# Designing a minibinder against a Cucumis aspartic protease inhibitor

The target is an aspartic protease inhibitor from Cucumis, or possibly one domain of it.

Target sequence: MADGTSIVIGTSNSITKDDPKVIEMAEYAIREQNQDLILNSVADGQIVKVFLSGNTYYNLVILAHHPHTFQGFYNATVLENTSKNVKVVVSFVPLP

Starting binder: SERELSITVSGDIEIDSADDLKALLRRVSPNSPEIRLRFDDGSSVTARYRDGRVVAEPDNLKNKNAAPVMLATAEEILMLIVEANQ

The two are predicted to dock like this:
Amino acid sequence: MADGTSIVIGTSNSITKDDPKVIEMAEYAIREQNQDLILNSVADGQIVKVFLSGNTYYNLVILAHHPHTFQGFYNATVLENTSKNVKVVVSFVPLP
Amino acid sequence: SERELSITVSGDIEIDSADDLKALLRRVSPNSPEIRLRFDDGSSVTARYRDGRVVAEPDNLKNKNAAPVMLATAEEILMLIVEANQ
């Protein structure tokens, strides 16, 4: 098959679970959902940096709960570009 | 662990900088450009530009939790291609 040239466009690194920046992003993602979810922990995640744009994506698996109903895992993705003063939740979905 | 993110572009072109990436991306057809982004785990997504919109779809997902970031990245890169070809 005629596959083309591979181009490195960025990096992906695993998170450190107790990193204050990671916790900040998880809390931000929850707050932006306008739900009464409470963060328990960040179970896993990756930080994706795109060289050309300067964008950083925080792709997190979080454990969170509603105060009186249920708890579960969620996949939250937050885009940040500090130079451009950008922070936005790209995706926030429950996991099975 | 640290992983590289890459795209595949048709052709035999060596790329060693962001400026080289822009030059390469200008060779993609402006009428219906698309790219495939590959992760080191073998996952891939394809992004397409149609009717003034960038839309990304997964081809092969090894980790469903990575889908949102893979799709967003592919859309971002394709929009850069479209802008370079204007």

Every structure and binding outcome described here is computed rather than measured.

## I to V at position 7, N to R at position 65, A to M at position 66

Problem: What happens when one residue changes in the binder's first strand and two in its helix?

Solution: The step is predicted to stabilize the complex and becomes the baseline. Binder R65 keeps the backbone hydrogen bond to target N59, trades packing on L95 for V61, and adds a salt bridge to D44. Binder V7 preserves the strand pairing with target I7, while M66 only brushes the surface. The charge pair may help, but no substitution is tested alone.

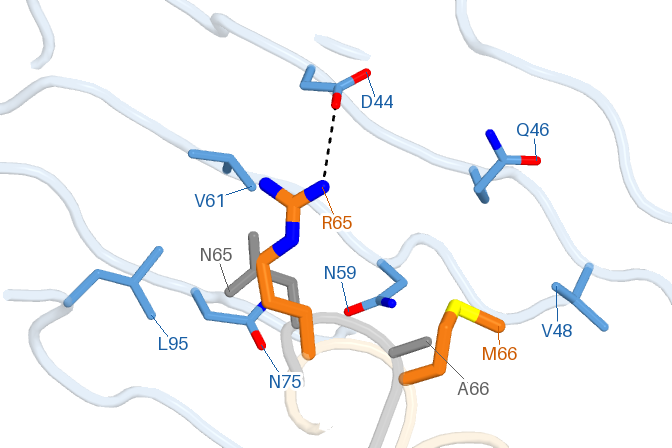
Binder substitutions N to R at position 65 and A to M at position 66 near target D44, N59 and V61, with old side chains gray, new ones orange and target residues blue. These views use one predicted model apiece and draw its polar contacts as dashes; a bond that most other predictions lack is treated as absent in the text.

## S to A at position 6, V to L at position 7, R to I at position 65, M to A at position 66

Problem: How does the binder fare with aliphatic side chains at all four positions?

Solution: The predicted loss is large, so the baseline stays. Binder I65 packs on target L95 but cannot form the salt bridge to D44, and binder P68 loses target T77. Strand contacts change little, which points tentatively to the helix.

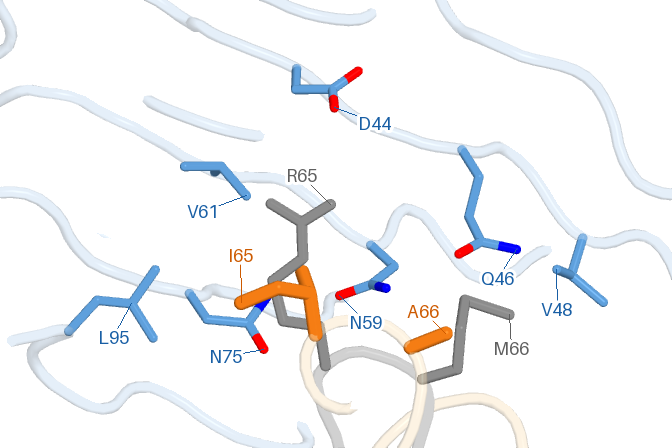
R to I at position 65 and M to A at position 66, near target D44, N59 and L95.

## S to E at position 6, I to K at position 15, A to M at position 72

Problem: Is there room for two new charges and a longer helix residue?

Solution: The step is predicted to destabilize the complex severely and is discarded. No reliable binding arrangement emerges. In the baseline, binder I15 packs on target T5 and binder A72 on target Y57, so misplaced charge or crowding could be responsible.

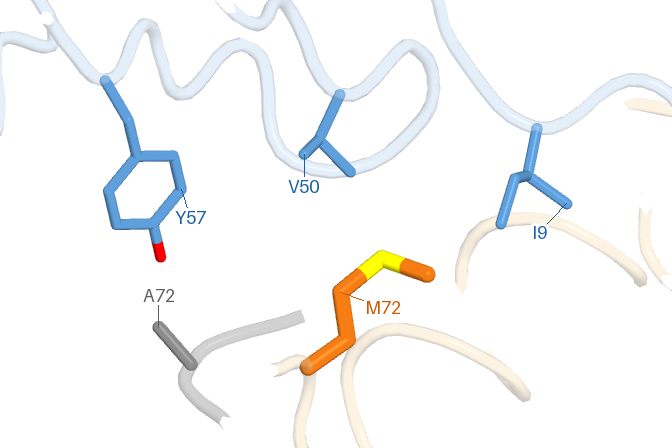
A to M at position 72, near target I9, V50 and Y57.

## E to S at position 2, E to R at position 4, R to N at position 38, A to G at position 72

Problem: What follows from removing two acids near the binder's N-terminus, alongside second-strand and helix substitutions?

Solution: Predicted stability is about unchanged, and the baseline stands. Binder S2 hydrogen-bonds to target N13 but loses T11, and R4 packs on target V8 as E4 did. Binder G72 nearly leaves target Y57, and R65 loses its salt bridge. New packing, including binder T73 on target V50, may compensate.

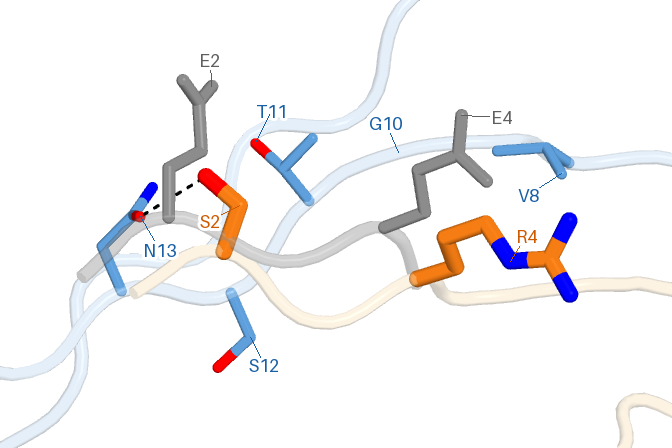
E to S at position 2 and E to R at position 4, near target V8, T11 and N13.

## L to F at position 5, A to L at position 18, R to E at position 38, A to L at position 72

Problem: What do three bulkier hydrophobic residues and a charge reversal do?

Solution: They bring a predicted loss and are dropped. The binder shifts: F5 reaches target F51 and L52 but gives up L5's backbone bonds to target I9 and G10. Binder R36 and E38 pair with the target strand instead, apparently a poorer arrangement despite the new packing.

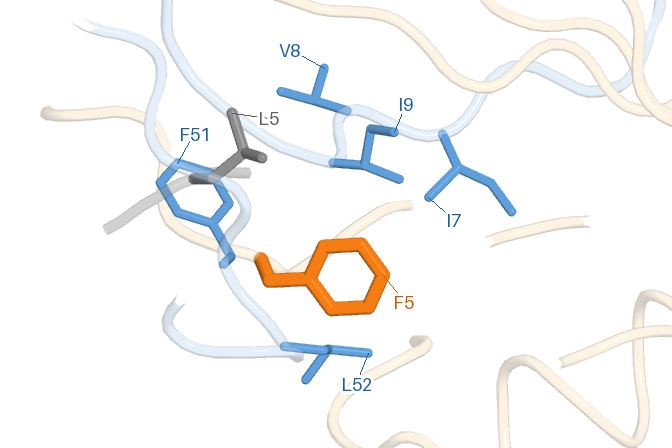
L to F at position 5 near target I9, F51 and L52, with the earlier binder overlaid on the new pose.

## I to L at position 15, M to A at position 66

Problem: Does swapping isomers in a loop while shortening a helix residue matter?

Solution: The pair is predicted to destabilize the complex and is not kept. Binder L15 retains target T5 and adds I7, while A66 loses M66's faint contacts with target Q46, V48 and N59. These small differences do not clearly explain the result.

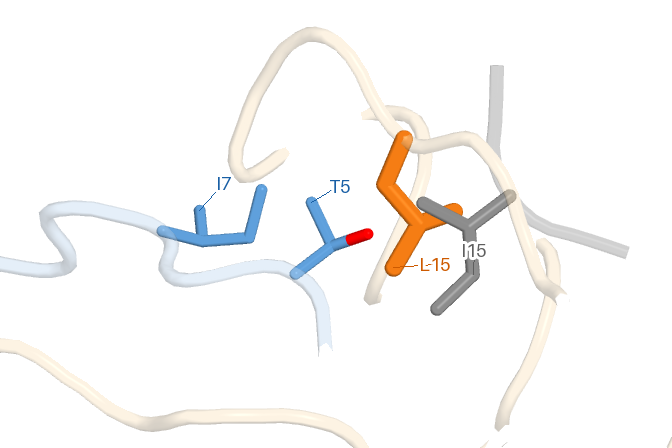
I to L at position 15 near target T5 and I7, with the earlier binder overlaid on the new pose.

## R to P at position 3, S to L at position 10, L to I at position 21, E to Y at position 76

Problem: How do substitutions across the binder's strand, loop and helix combine?

Solution: A large predicted loss leaves the baseline in place. The binder has no dependable pose. Baseline E76 hydrogen-bonds to target S53, N55 and Y57, a network tyrosine is unlikely to reproduce. Proline also lacks a backbone NH, which could disturb the pairing of binder position 3 with target S12.

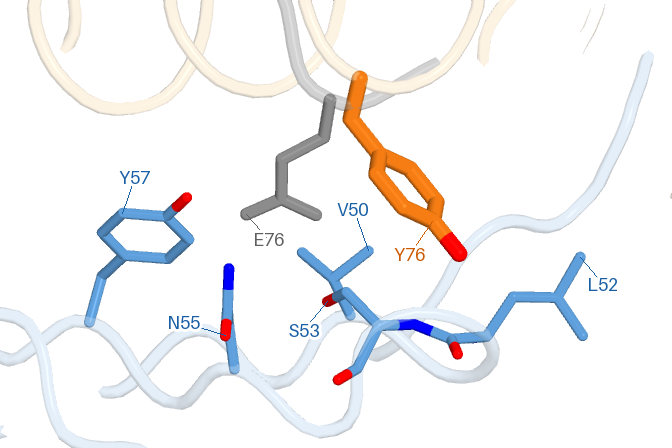
E to Y at position 76, near target S53, N55 and Y57.

## V to L at position 9, R to Q at position 65, P to G at position 68, E to L at position 76

Problem: What happens when the helix gives up two charges and its proline, and a strand residue grows?

Solution: This step is predicted to destabilize the complex greatly and is set aside. Its placement is uncertain. Binder L76 cannot make E76's side-chain hydrogen bonds, Q65 has no charge for target D44, and G68 lacks the ring that packed on target T77 and S91. Any of these might contribute.

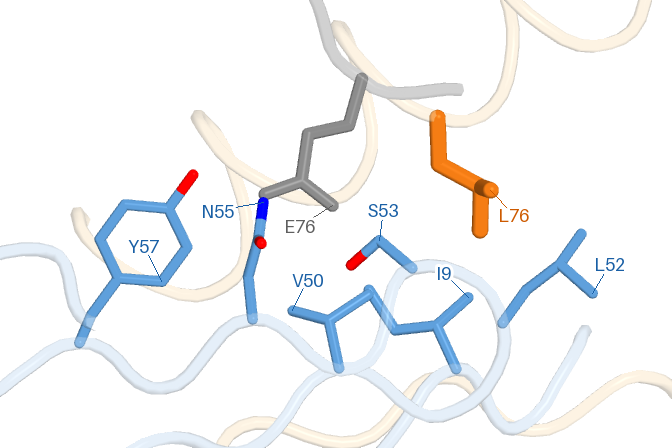
E to L at position 76 near target S53, N55 and Y57, with the variant overlaid on the earlier pose.

## S to N at position 6, P to G at position 68, I to E at position 77

Problem: How does a more polar, more flexible helix fare alongside a strand substitution?

Solution: The result is a steep predicted loss, and nothing carries forward. No convincing complex is modelled. Binder I77 has packed on target I9, hydrophobic surroundings that probably suit a carboxylate poorly, though removing binder P68 may also matter.

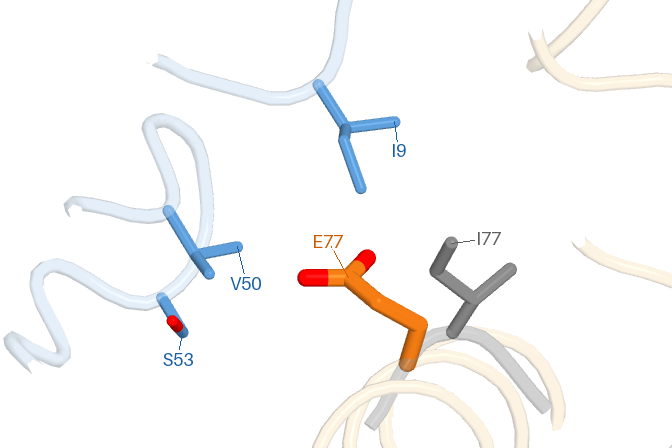
I to E at position 77 near target I9, V50 and S53, with the variant overlaid on the earlier pose.

## L to K at position 5, S to A at position 6, R to A at position 65, M to L at position 66

Problem: What if the strand gains a positive charge while the helix loses one?

Solution: The combination is predicted to destabilize the complex, so the baseline holds. The binder shifts, and K5 makes none of L5's contacts with target I9, G10 and T11, perhaps because charge suits that site poorly. Binder L66 packs on target Q46 and N59, but A65 loses the salt bridge.

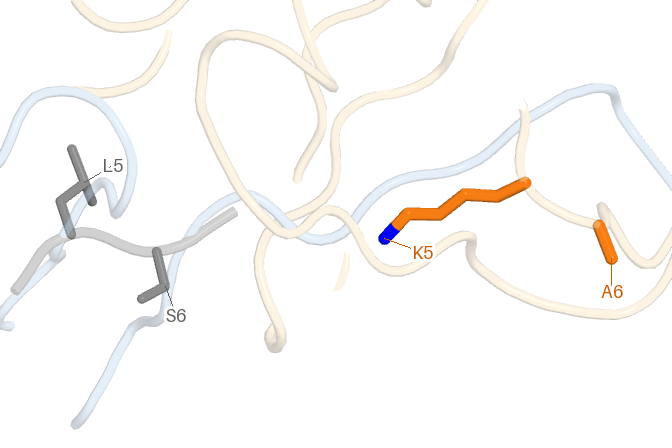
L to K at position 5 and S to A at position 6, with the earlier binder overlaid on the new pose and no target residue close enough to draw.

## S to D at position 10, T to I at position 73

Problem: What comes of an acid in the strand and an isoleucine in the helix?

Solution: A predicted gain makes this the new baseline. Binder I73 keeps T73's contact with target I9 and adds V50, while binder M66 settles against target Q46 and N59. Binder D10, like S10, only grazes target D3 and G4. Better hydrophobic packing is the likelier explanation, although the substitutions are not separated.

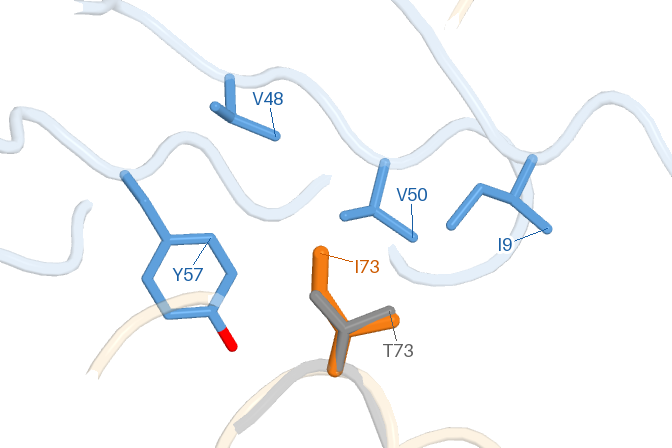
T to I at position 73, near target I9, V48 and V50.

## S to T at position 1, V to I at position 9

Problem: Does an extra carbon at the N-terminus and another in the strand register?

Solution: Predicted stability hardly moves, and the baseline remains. Binder T1 stays marginal beside target S12 and N13. Binder I9 loses V9's backbone bond to target T5 and most of its contact with I7, so the contacts do not explain the even result.

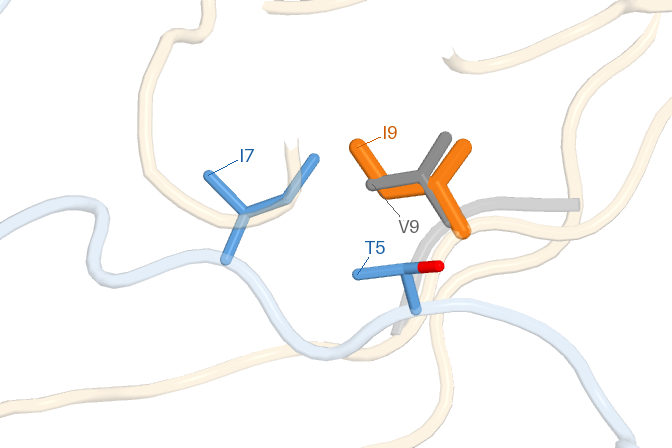
V to I at position 9, near target T5 and I7.

## E to T at position 4, M to F at position 66

Problem: What do a neutral strand residue and an aromatic helix residue change?

Solution: There is no clear predicted gain or loss, and neither is adopted. Binder T4 still packs on target V8, while F66 exchanges target Q46 and N59 for V48. Both positions seem to accept varied side chains.

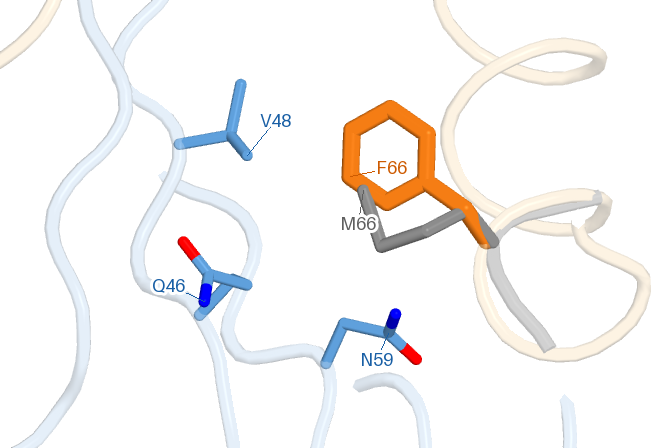
M to F at position 66, near target Q46, V48 and N59.

## D to A at position 10, R to E at position 65, E to A at position 76

Problem: How does the complex respond when two acids go and an arginine becomes acidic?

Solution: The step is predicted to destabilize it sharply and is abandoned. The binder cannot be placed with confidence. Binder E65 might repel target D44, and A76 cannot replace the hydrogen bonds to target S53, N55 and Y57. Their separate costs are unknown.

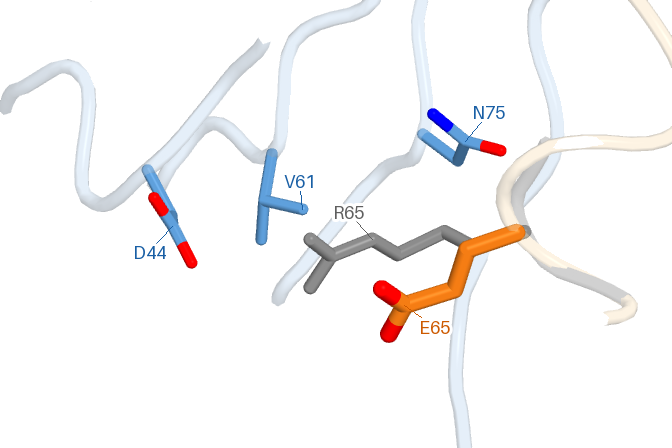
R to E at position 65, near target D44, V61 and N75.

## R to Y at position 3, P to E at position 68

Problem: What about a ring added to the strand and another removed from the helix?

Solution: This is a predicted loss, leaving the baseline unchanged. Binder Y3 packs on target S12 but loses R3's backbone bond to it. Binder E68 keeps target S91 but loses T77. Looser attachment at both sites may explain the decline.

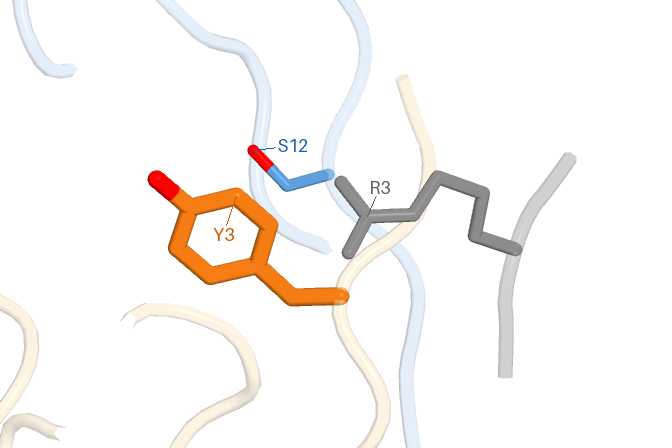
R to Y at position 3 near target S12, with the earlier binder overlaid on the new pose.

## L to I at position 5, S to R at position 6, A to L at position 23, L to I at position 24

Problem: What follows from changing neighboring pairs in the strand and a loop?

Solution: The step is predicted to stabilize the complex and becomes the baseline. Binder I5 keeps its backbone bonds and extends its packing to target S12 and V48. Binder R6 hydrogen-bonds to target S6, and L23 takes over from L21 against target L52, while I24 makes no lasting contact. The added contacts plausibly share the credit.

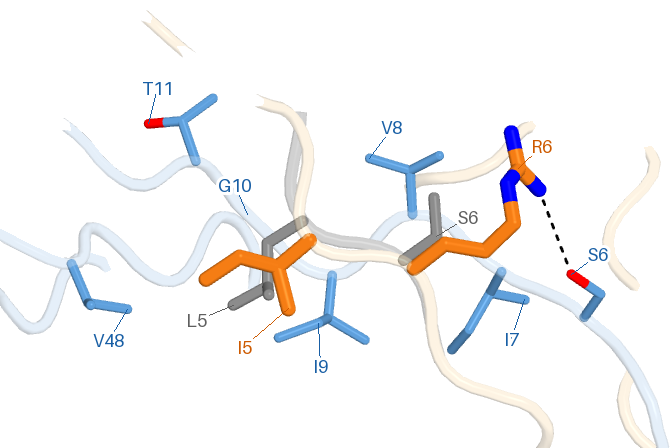
L to I at position 5 and S to R at position 6, near target S6, I9, G10 and V48.

## I to V at position 5, V to E at position 9

Problem: How does the strand respond to a smaller residue and a new charge?

Solution: A large predicted loss keeps the baseline in place. The binder shifts, V5 loses the pairing with target I9 and G10, and E9 loses target T5 and I7. Reduced packing, an acid beside hydrophobic target I7, or both may dislodge the strand.

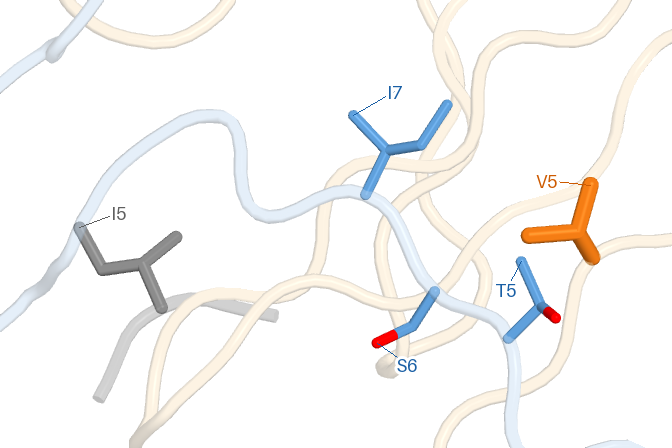
I to V at position 5 near target T5, S6 and I7, with the earlier binder overlaid on the new pose.

## N to G at position 31, E to S at position 57

Problem: Do smaller residues in a loop and the fourth strand make a difference?

Solution: Predicted stability stays level, and the baseline is retained. Neither position contacts the target steadily, before or after. Binder D10 comes close to the like-charged target D3, without an evident penalty.

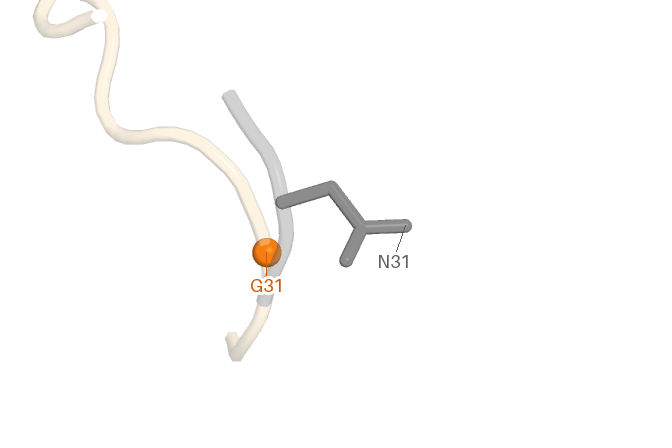
N to G at position 31, with no target residue close enough to draw.

## What this target wants from a binder

The best design is the standing baseline, a large predicted gain over the start.

Final binder: SEREIRVTVDGDIEIDSADDLKLILRRVSPNSPEIRLRFDDGSSVTARYRDGRVVAEPDNLKNKRMAPVMLAIAEEILMLIVEANQ

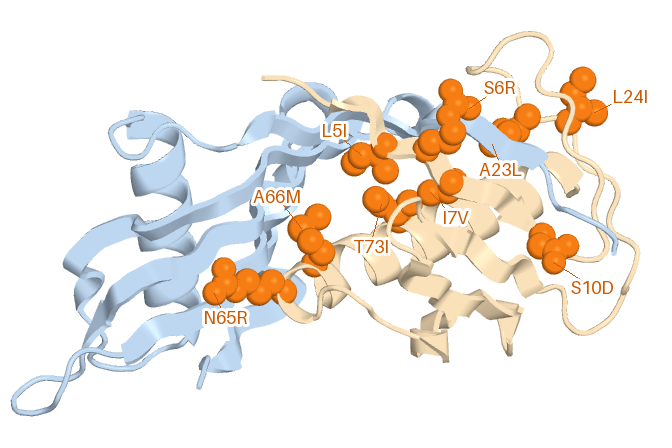
The final complex, with the target pale blue, the binder pale orange and side chains that differ from the start as orange spheres.

The predictions favor a binder strand that pairs, through positions 3, 5, 7 and 9, with the target backbone from T5 to S12. Binder position 5 suits isoleucine or leucine, and positions 7 and 9 suit compact hydrophobic residues such as valine. Binder R6 adds a hydrogen bond, while L21 and L23 cover target F51 and L52.

Along the binder's helix, the predictions favor P68 against target T77 and S91, V69 and a small residue at 72 against Y57, I73 against I9 and V50, and E76 hydrogen-bonding to S53, N55 and Y57. Arginine is favored at binder position 65, although its salt bridge to target D44 is absent from the final model. Binder positions 4 and 66 appear more permissive.

The predictions disfavor charge at binder positions 5, 9 and 77, bulk at 72, and replacing P68 or E76. Each of these appears only alongside other substitutions, so the individual penalties remain inferences.